# Fitting a minibinder to an aldolase

The binder covers a mostly helical surface on an aldolase from Alphaproteobacteria, where hydrophobic side chains and threonines lie among charged residues.

Target sequence: MTTFDKREQGFEAKFAHDEELMFKAAARSNKLLGLWAAGELGLSGDAAAAYATKLVTDGLANQTMDETINKVSSDLAEKGISREQIAQKMQECLHQALGQLEVASRQA

Starting binder, 91 residues: SEEAERARKAIAKDVLDLLDLMTRKLEAGKITPSSFIGRFKALIMILKEGVAEAPPDNKPFIRMARKLIKILEKAVKKGEPLKEALRKAAQ

A model of the two together, with the target as the first chain:
Amino acid sequence: MTTFDKREQGFEAKFAHDEELMFKAAARSNKLLGLWAAGELGLSGDAAAAYATKLVTDGLANQTMDETINKVSSDLAEKGISREQIAQKMQECLHQALGQLEVASRQA
Amino acid sequence: SEEAERARKAIAKDVLDLLDLMTRKLEAGKITPSSFIGRFKALIMILKEGVAEAPPDNKPFIRMARKLIKILEKAVKKGEPLKEALRKAAQ
């Protein structure tokens, strides 16, 4: 086995770790989006948590980002918030989620 | 309040439905063991972050979930069938 073969094995190990990070980032992003959307719906406390948790569990069940945006867009249809604005918000939530995960790993 | 209790029950139901669905997908070969474990770890992270604020009864669940993750990771490393590992963990 050559040095190049060992380098490929290193990439595969990193990729497996990146899969866990991907699910954590997606779950946290959906939590953040859900809490924001719940606020726009006038929900608070446990009701807001329930809304956000539904987005998290749907995402972990294989709901795509587009399907999540579609659901939030449908829920916010009467609030004058466009699908494009929700998609942009989701990207902001993903960026925040990645940053929060990075900070958590440094403090551990 | 009745609304708070309803919300907490909805959260518990959604979590249990997800775990049931993920287990069925794993048994059917529709997701890999690695994907199952990654999703499960992500779920536990969210639950630890205070989904159950006051009064939270999720700490015993979190401890059991962490134990389950370790059992599943060991089973994957050893090549054991995950269904058998899950059955042993239920003991």

The binder's first helix runs along the target from Asp46 to Ala61, while its second crosses target Glu20, Phe23, Arg28 and Lys31. All structures and binding changes here are computed, not measured. Each step mutates the baseline, the best design so far, and only predicted improvements carry forward.

## The third helix and the end of the second

Binder Ala65, in the third helix, has no steady target contact. What is Ala65 to Leu likely to do to binding?

Likely enhance it, so Leu65 joins the baseline. It makes no steady contact either, but binder Met22 replaces Leu21 and Lys25 against target Ala61, and binder Val51 and Ala52 gain contacts. Leucine may adjust how the binder's helices pack together.

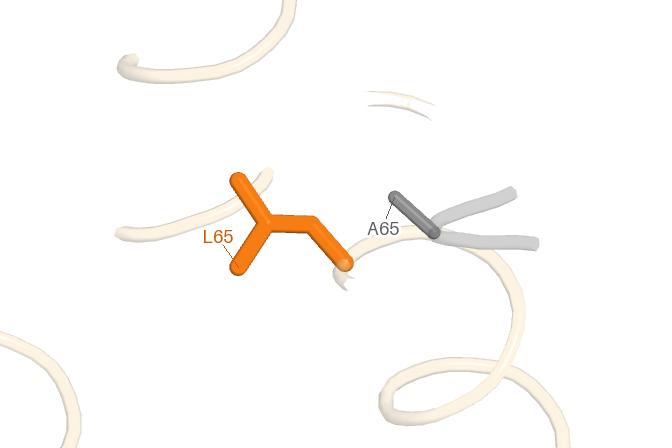
Ala65 to Leu, old side chain gray and new orange, with no target residue (blue in these close-ups) near enough to draw. Throughout, dashed lines are the polar contacts of just the one model drawn; the text follows the consensus of the predictions, so the two can differ.

Binder Glu49 forms salt bridges with target Arg28 and Lys31. Could Glu49 to Asp cost the binder some grip?

No, the predicted grip stays about the same. The shorter aspartate pairs only with Arg28, suggesting that the Lys31 bridge is dispensable.

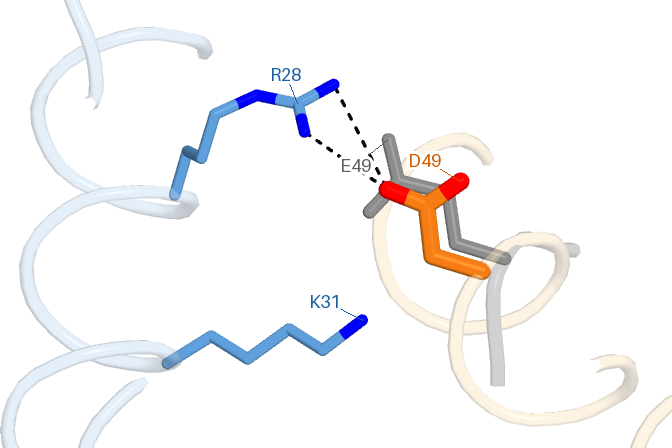
Glu49 to Asp, with target Arg28 and Lys31.

Binder Val51 rests against target Ala49 and Ala52. Would Val51 to Arg be expected to raise or lower binding?

Neither, most likely. Arginine finds no steady partner, and its neighbours lose contacts too, so this edge probably contributes little.

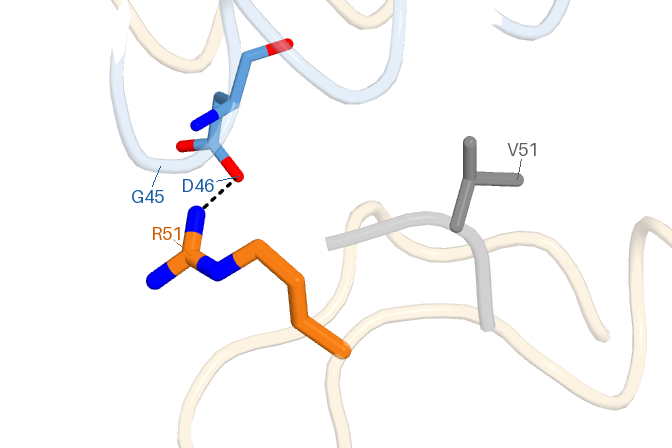
Val51 to Arg near target Gly45 and Asp46, with the old binder overlaid on the new pose.

Binder Ala52 touches target Ala48 and Ala49. Which way does binding move with Ala52 to Glu?

In neither direction, by prediction. Glutamate gives up those contacts, again suggesting that this small nonpolar patch is not essential.

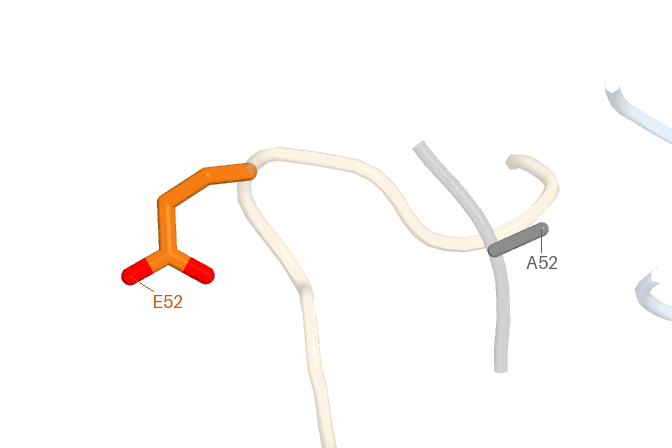
Ala52 to Glu, with the old binder overlaid on the new pose and no target residue nearby.

## Around target Phe23, Thr57 and Leu60

Binder Leu18 lies against target Thr57, Leu60 and Ala61, and binder Ala42 against target Phe23 and Lys24. What comes of Leu18 to Ile together with Ala42 to Asp?

A large predicted reduction in binding. The binder can no longer be placed reliably. Burying a charge beside Phe23 could be costly, as could isoleucine's different branching, but the two effects cannot be separated.

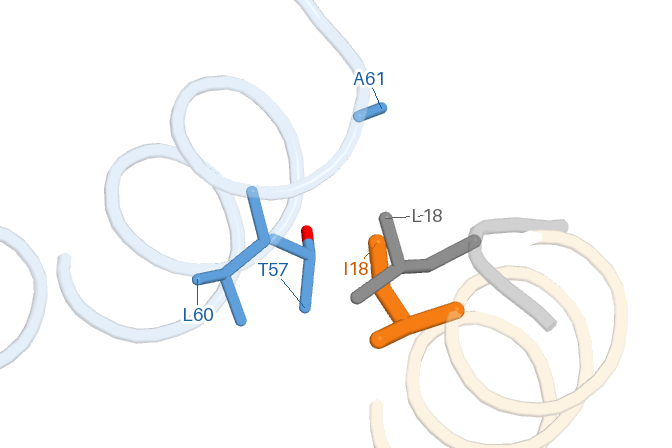
Leu18 to Ile, with target Thr57, Leu60 and Ala61.

Binder Arg39 touches target Phe23 and Leu60 and hydrogen-bonds to Asn62 and the Leu60 backbone. Binder Leu43 also meets Leu60. What is the effect of Arg39 to Tyr with Leu43 to Phe?

Strongly negative for predicted binding. Tyrosine keeps the packing but loses the hydrogen bonds, while phenylalanine reaches target Thr53, Val56, Thr57 and Leu60. Lost polar anchoring, crowding or both may be responsible.

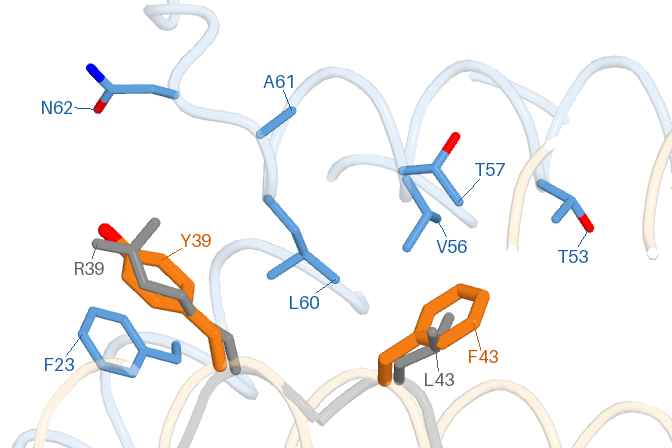
Arg39 to Tyr and Leu43 to Phe, with target residues including Phe23, Val56, Leu60 and Asn62.

Binder Asp14, in the first helix, touches target Lys54 and Thr57. What is Asp14 to Met likely to do to binding?

Likely nothing. Methionine adds target Ala50 and Thr53 to those contacts, but the extra packing may only offset losing a negative charge near Lys54.

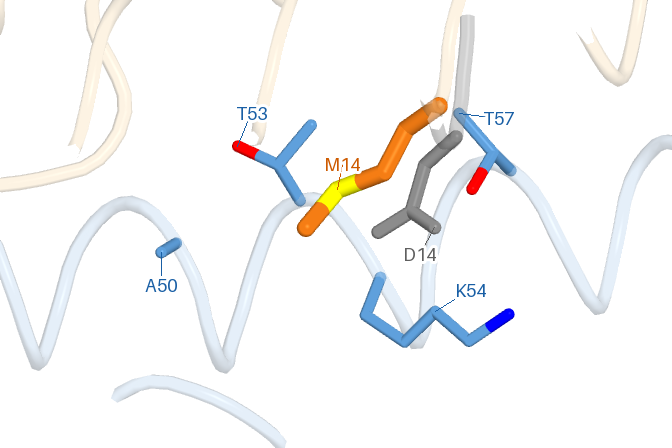
Asp14 to Met, with target Ala50, Thr53, Lys54 and Thr57.

Could Asp14 to His, at the same spot beside target Lys54 and Thr57, loosen the binder's hold?

No, the modelled hold is much as before. Histidine keeps both contacts and adds target Thr53. This position appears to tolerate quite different chemistries.

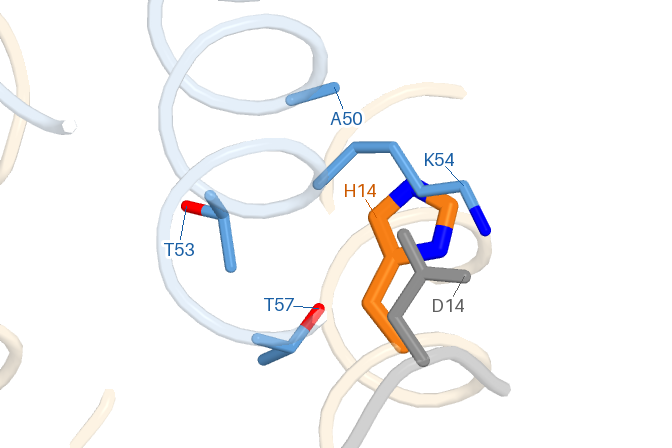
Asp14 to His, with target Ala50, Thr53, Lys54 and Thr57.

## The second helix and the loop after it

Binder Glu49 pairs with target Arg28 and Lys31, while binder Ala54, in the loop, grazes target Gly45 and Asp46. Would Glu49 to Tyr with Ala54 to His be predicted to raise or lower binding?

Neither; binding is likely unchanged. Tyrosine has no steady contact and histidine only brushes Asp46. Unless the mutations compensate for each other, neither salt bridge adds much.

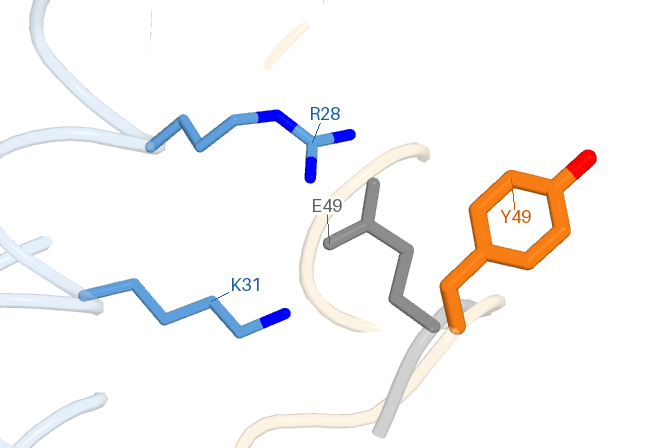
Glu49 to Tyr, with target Arg28 and Lys31.

In which direction does Ala54 to Glu shift binding, given alanine's faint contact with target Gly45 and Asp46?

No shift is predicted. Glutamate has no lasting target contact and probably faces solvent.

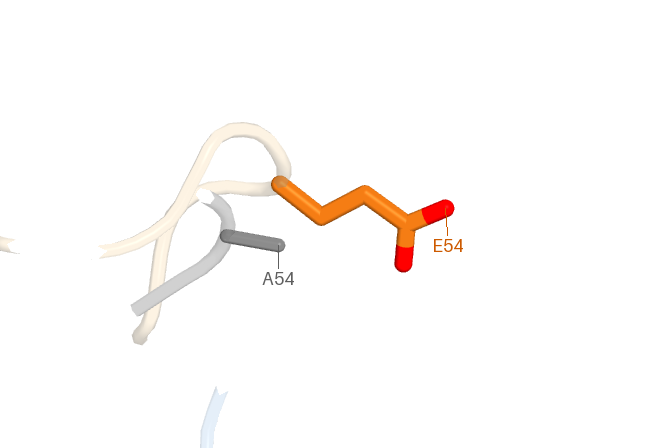
Ala54 to Glu, with no target residue close enough to draw.

Binder Leu43 leans on target Leu60. What is the outcome of Leu43 to Met?

No meaningful change in computed binding. Methionine keeps Leu60 and adds target Val56 and Thr57. A flexible hydrophobic chain seems to fit, though more contacts bring no evident benefit.

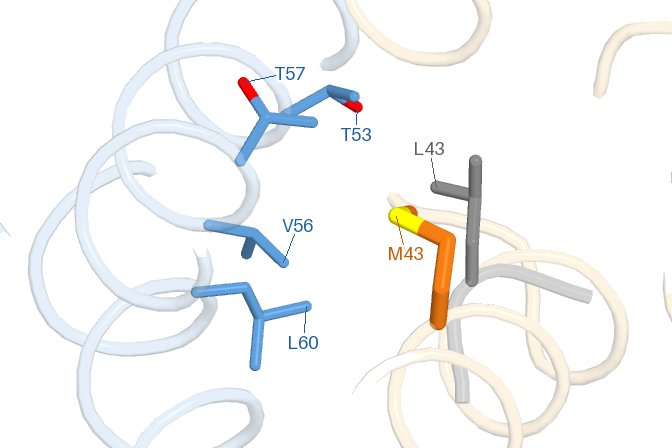
Leu43 to Met, with target Thr53, Val56, Thr57 and Leu60.

What is the predicted effect of Ala54 to Thr, where the binder loop skims target Gly45 and Asp46?

Neutral. Threonine holds no steady contact, consistent with a position outside the working interface.

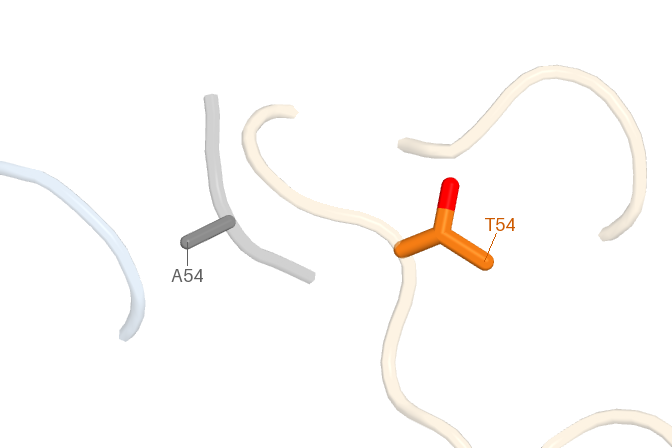
Ala54 to Thr, with the old binder overlaid on the new pose and no target residue nearby.

## Along the target helix from Glu19 to Lys31

Binder Leu26 has no steady target contact, while binder Lys41 lies against target Glu20 in a salt bridge. What are Leu26 to Val and Lys41 to Arg together likely to do to binding?

Likely nothing. Valine also stays off the target, and arginine preserves the bridge, presumably because either positive side chain suits Glu20.

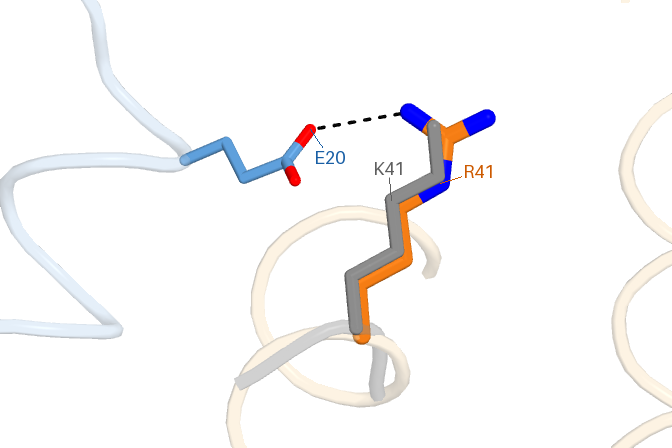
Lys41 to Arg, with target Glu20.

Binder Glu27, in the first helix, also lacks a steady target contact. Could Glu27 to Leu, combined with Lys41 to Arg at the Glu20 bridge, cost some grip?

No, the predicted grip tightens, and both mutations enter the baseline. Leucine stays off the target and arginine keeps the bridge, so contacts do not explain the gain. Since Arg41 brings no gain in the previous step's pairing, Leu27 may be helping, perhaps by stabilizing its helix.

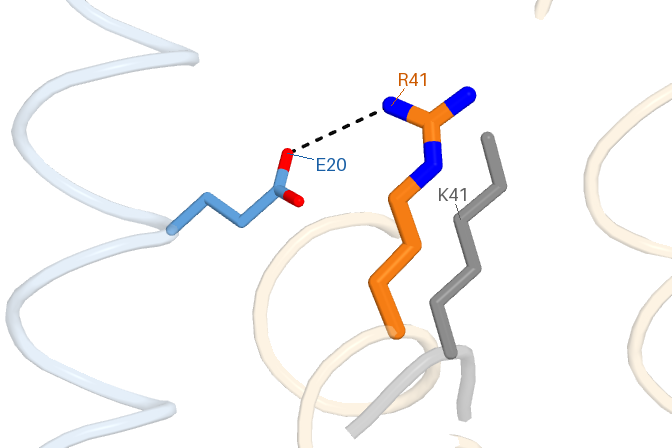
Lys41 to Arg, shown beside target Glu20.

Binder Glu49 still bridges to target Arg28 and Lys31. Relative to the new baseline, would Glu49 to Ile be expected to raise or lower binding?

Raise it, most likely, and Ile49 is kept. It only brushes those residues, while binder Ile46 gains target Arg28, and binder Ala4 and Arg8 gain target Asp46. Tyrosine also removes the charge, without a gain in its pairing, so isoleucine's shape may matter, perhaps letting the binder settle differently.

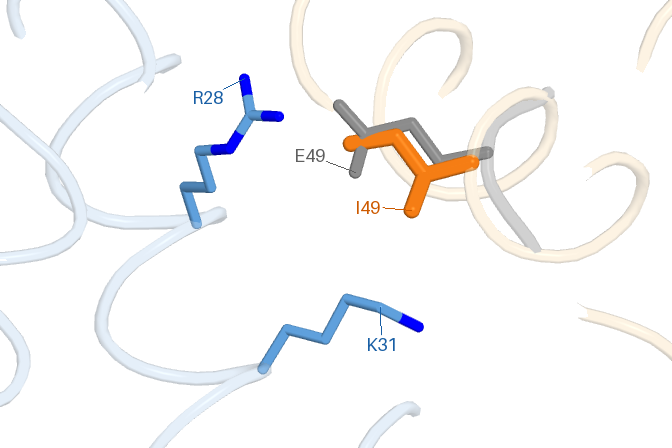
Glu49 to Ile, with target Arg28 and Lys31.

Binder Glu53 forms a salt bridge with target Lys31. Which way does binding go with Glu53 to Lys?

Neither way, as modelled. The new lysine has no steady contact. The bridge is probably exposed to water, where charge pairs often contribute little.

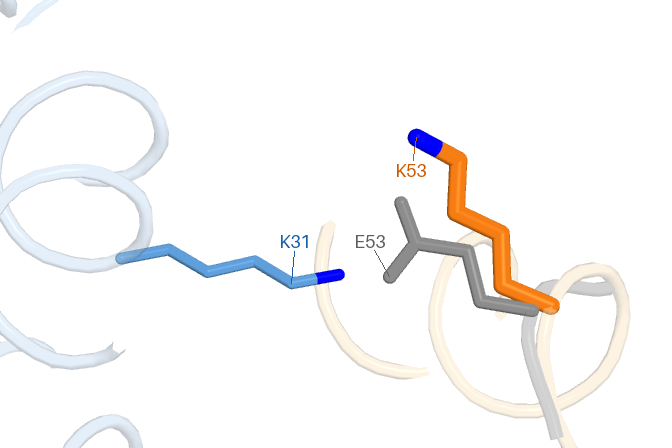
Glu53 to Lys, with target Lys31.

Binder Arg41 pairs with target Glu20. What results from the reversal, Arg41 to Lys?

No meaningful shift in predicted binding, so Arg41 stays. Lysine makes the same bridge, which further points to Leu27 as the source of the earlier paired gain.

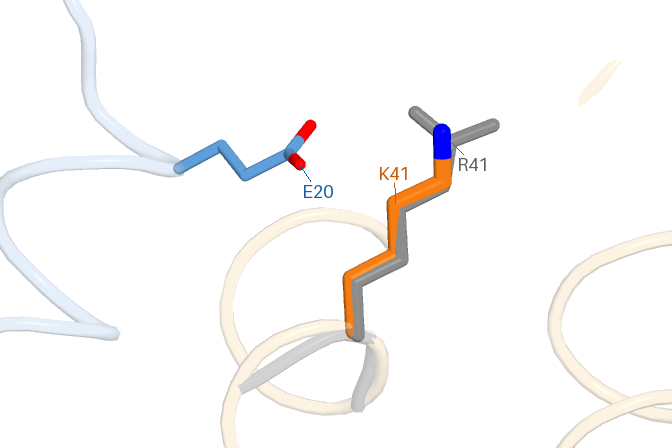
Arg41 to Lys, with target Glu20.

Binder Ser34 hydrogen-bonds to target Glu19, and binder Ala42 sits against target Phe23 and Lys24. What is the effect of Ser34 to Tyr with Ala42 to Phe?

Sharply negative, by prediction. Tyrosine loses the hydrogen bond, phenylalanine meets target Lys24 and Ala27 but not Phe23, and binder Arg41 loses its Glu20 bridge. Bulk at position 42 may push the helices apart, though neither mutation is tested alone.

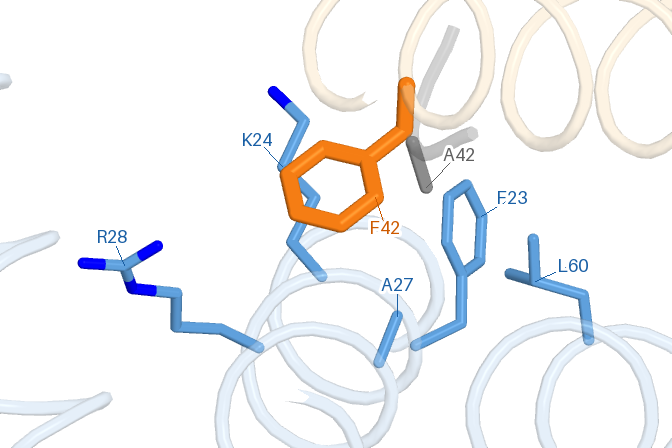
Ala42 to Phe, with target Phe23, Lys24, Ala27, Arg28 and Leu60.

## The whole interface

The best design carries Glu27 to Leu, Lys41 to Arg, Glu49 to Ile and Ala65 to Leu. Its predicted binding is far better than the starting design's, and its interface is modelled with confidence.

Final sequence: SEEAERARKAIAKDVLDLLDLMTRKLLAGKITPSSFIGRFRALIMILKIGVAEAPPDNKPFIRMLRKLIKILEKAVKKGEPLKEALRKAAQ

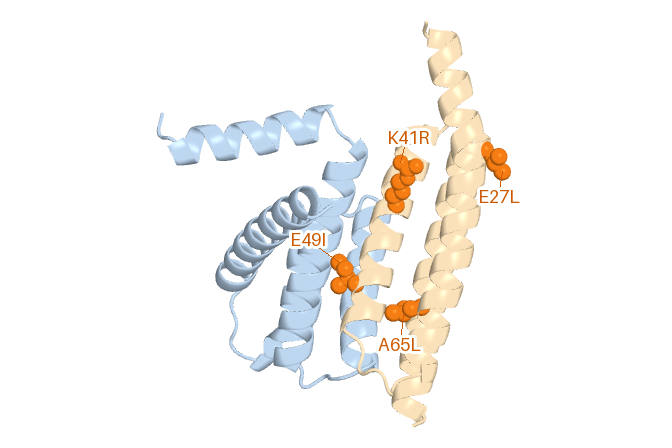
The final complex, target pale blue and binder pale orange, with side chains that differ from the start as orange spheres.

The predictions favor a hydrophobic centre: binder Ile11, Leu18, Met22 and Leu43 along the target helix from Ala49 to Ala61, and binder Ala42, Met45 and Ile46 against target Phe23, Lys24 and Ala27. Around it, the best design keeps Arg39 bonded to target Leu60 and Asn62, Ser34 facing target Glu19, Arg8 paired with target Asp46, and a positive residue at 41 for target Glu20.

On the binder, isoleucine is preferred to an acid at 49, and leucine helps away from the interface at 65 and probably 27. Position 43 accepts leucine or methionine, while 14 and 51 to 54 tolerate the changes tried without benefit. The large predicted losses all come from paired mutations, so the cautions are tentative: keep position 42 small and uncharged, retain Leu18, and avoid aromatic replacements at 34, 39 and 43.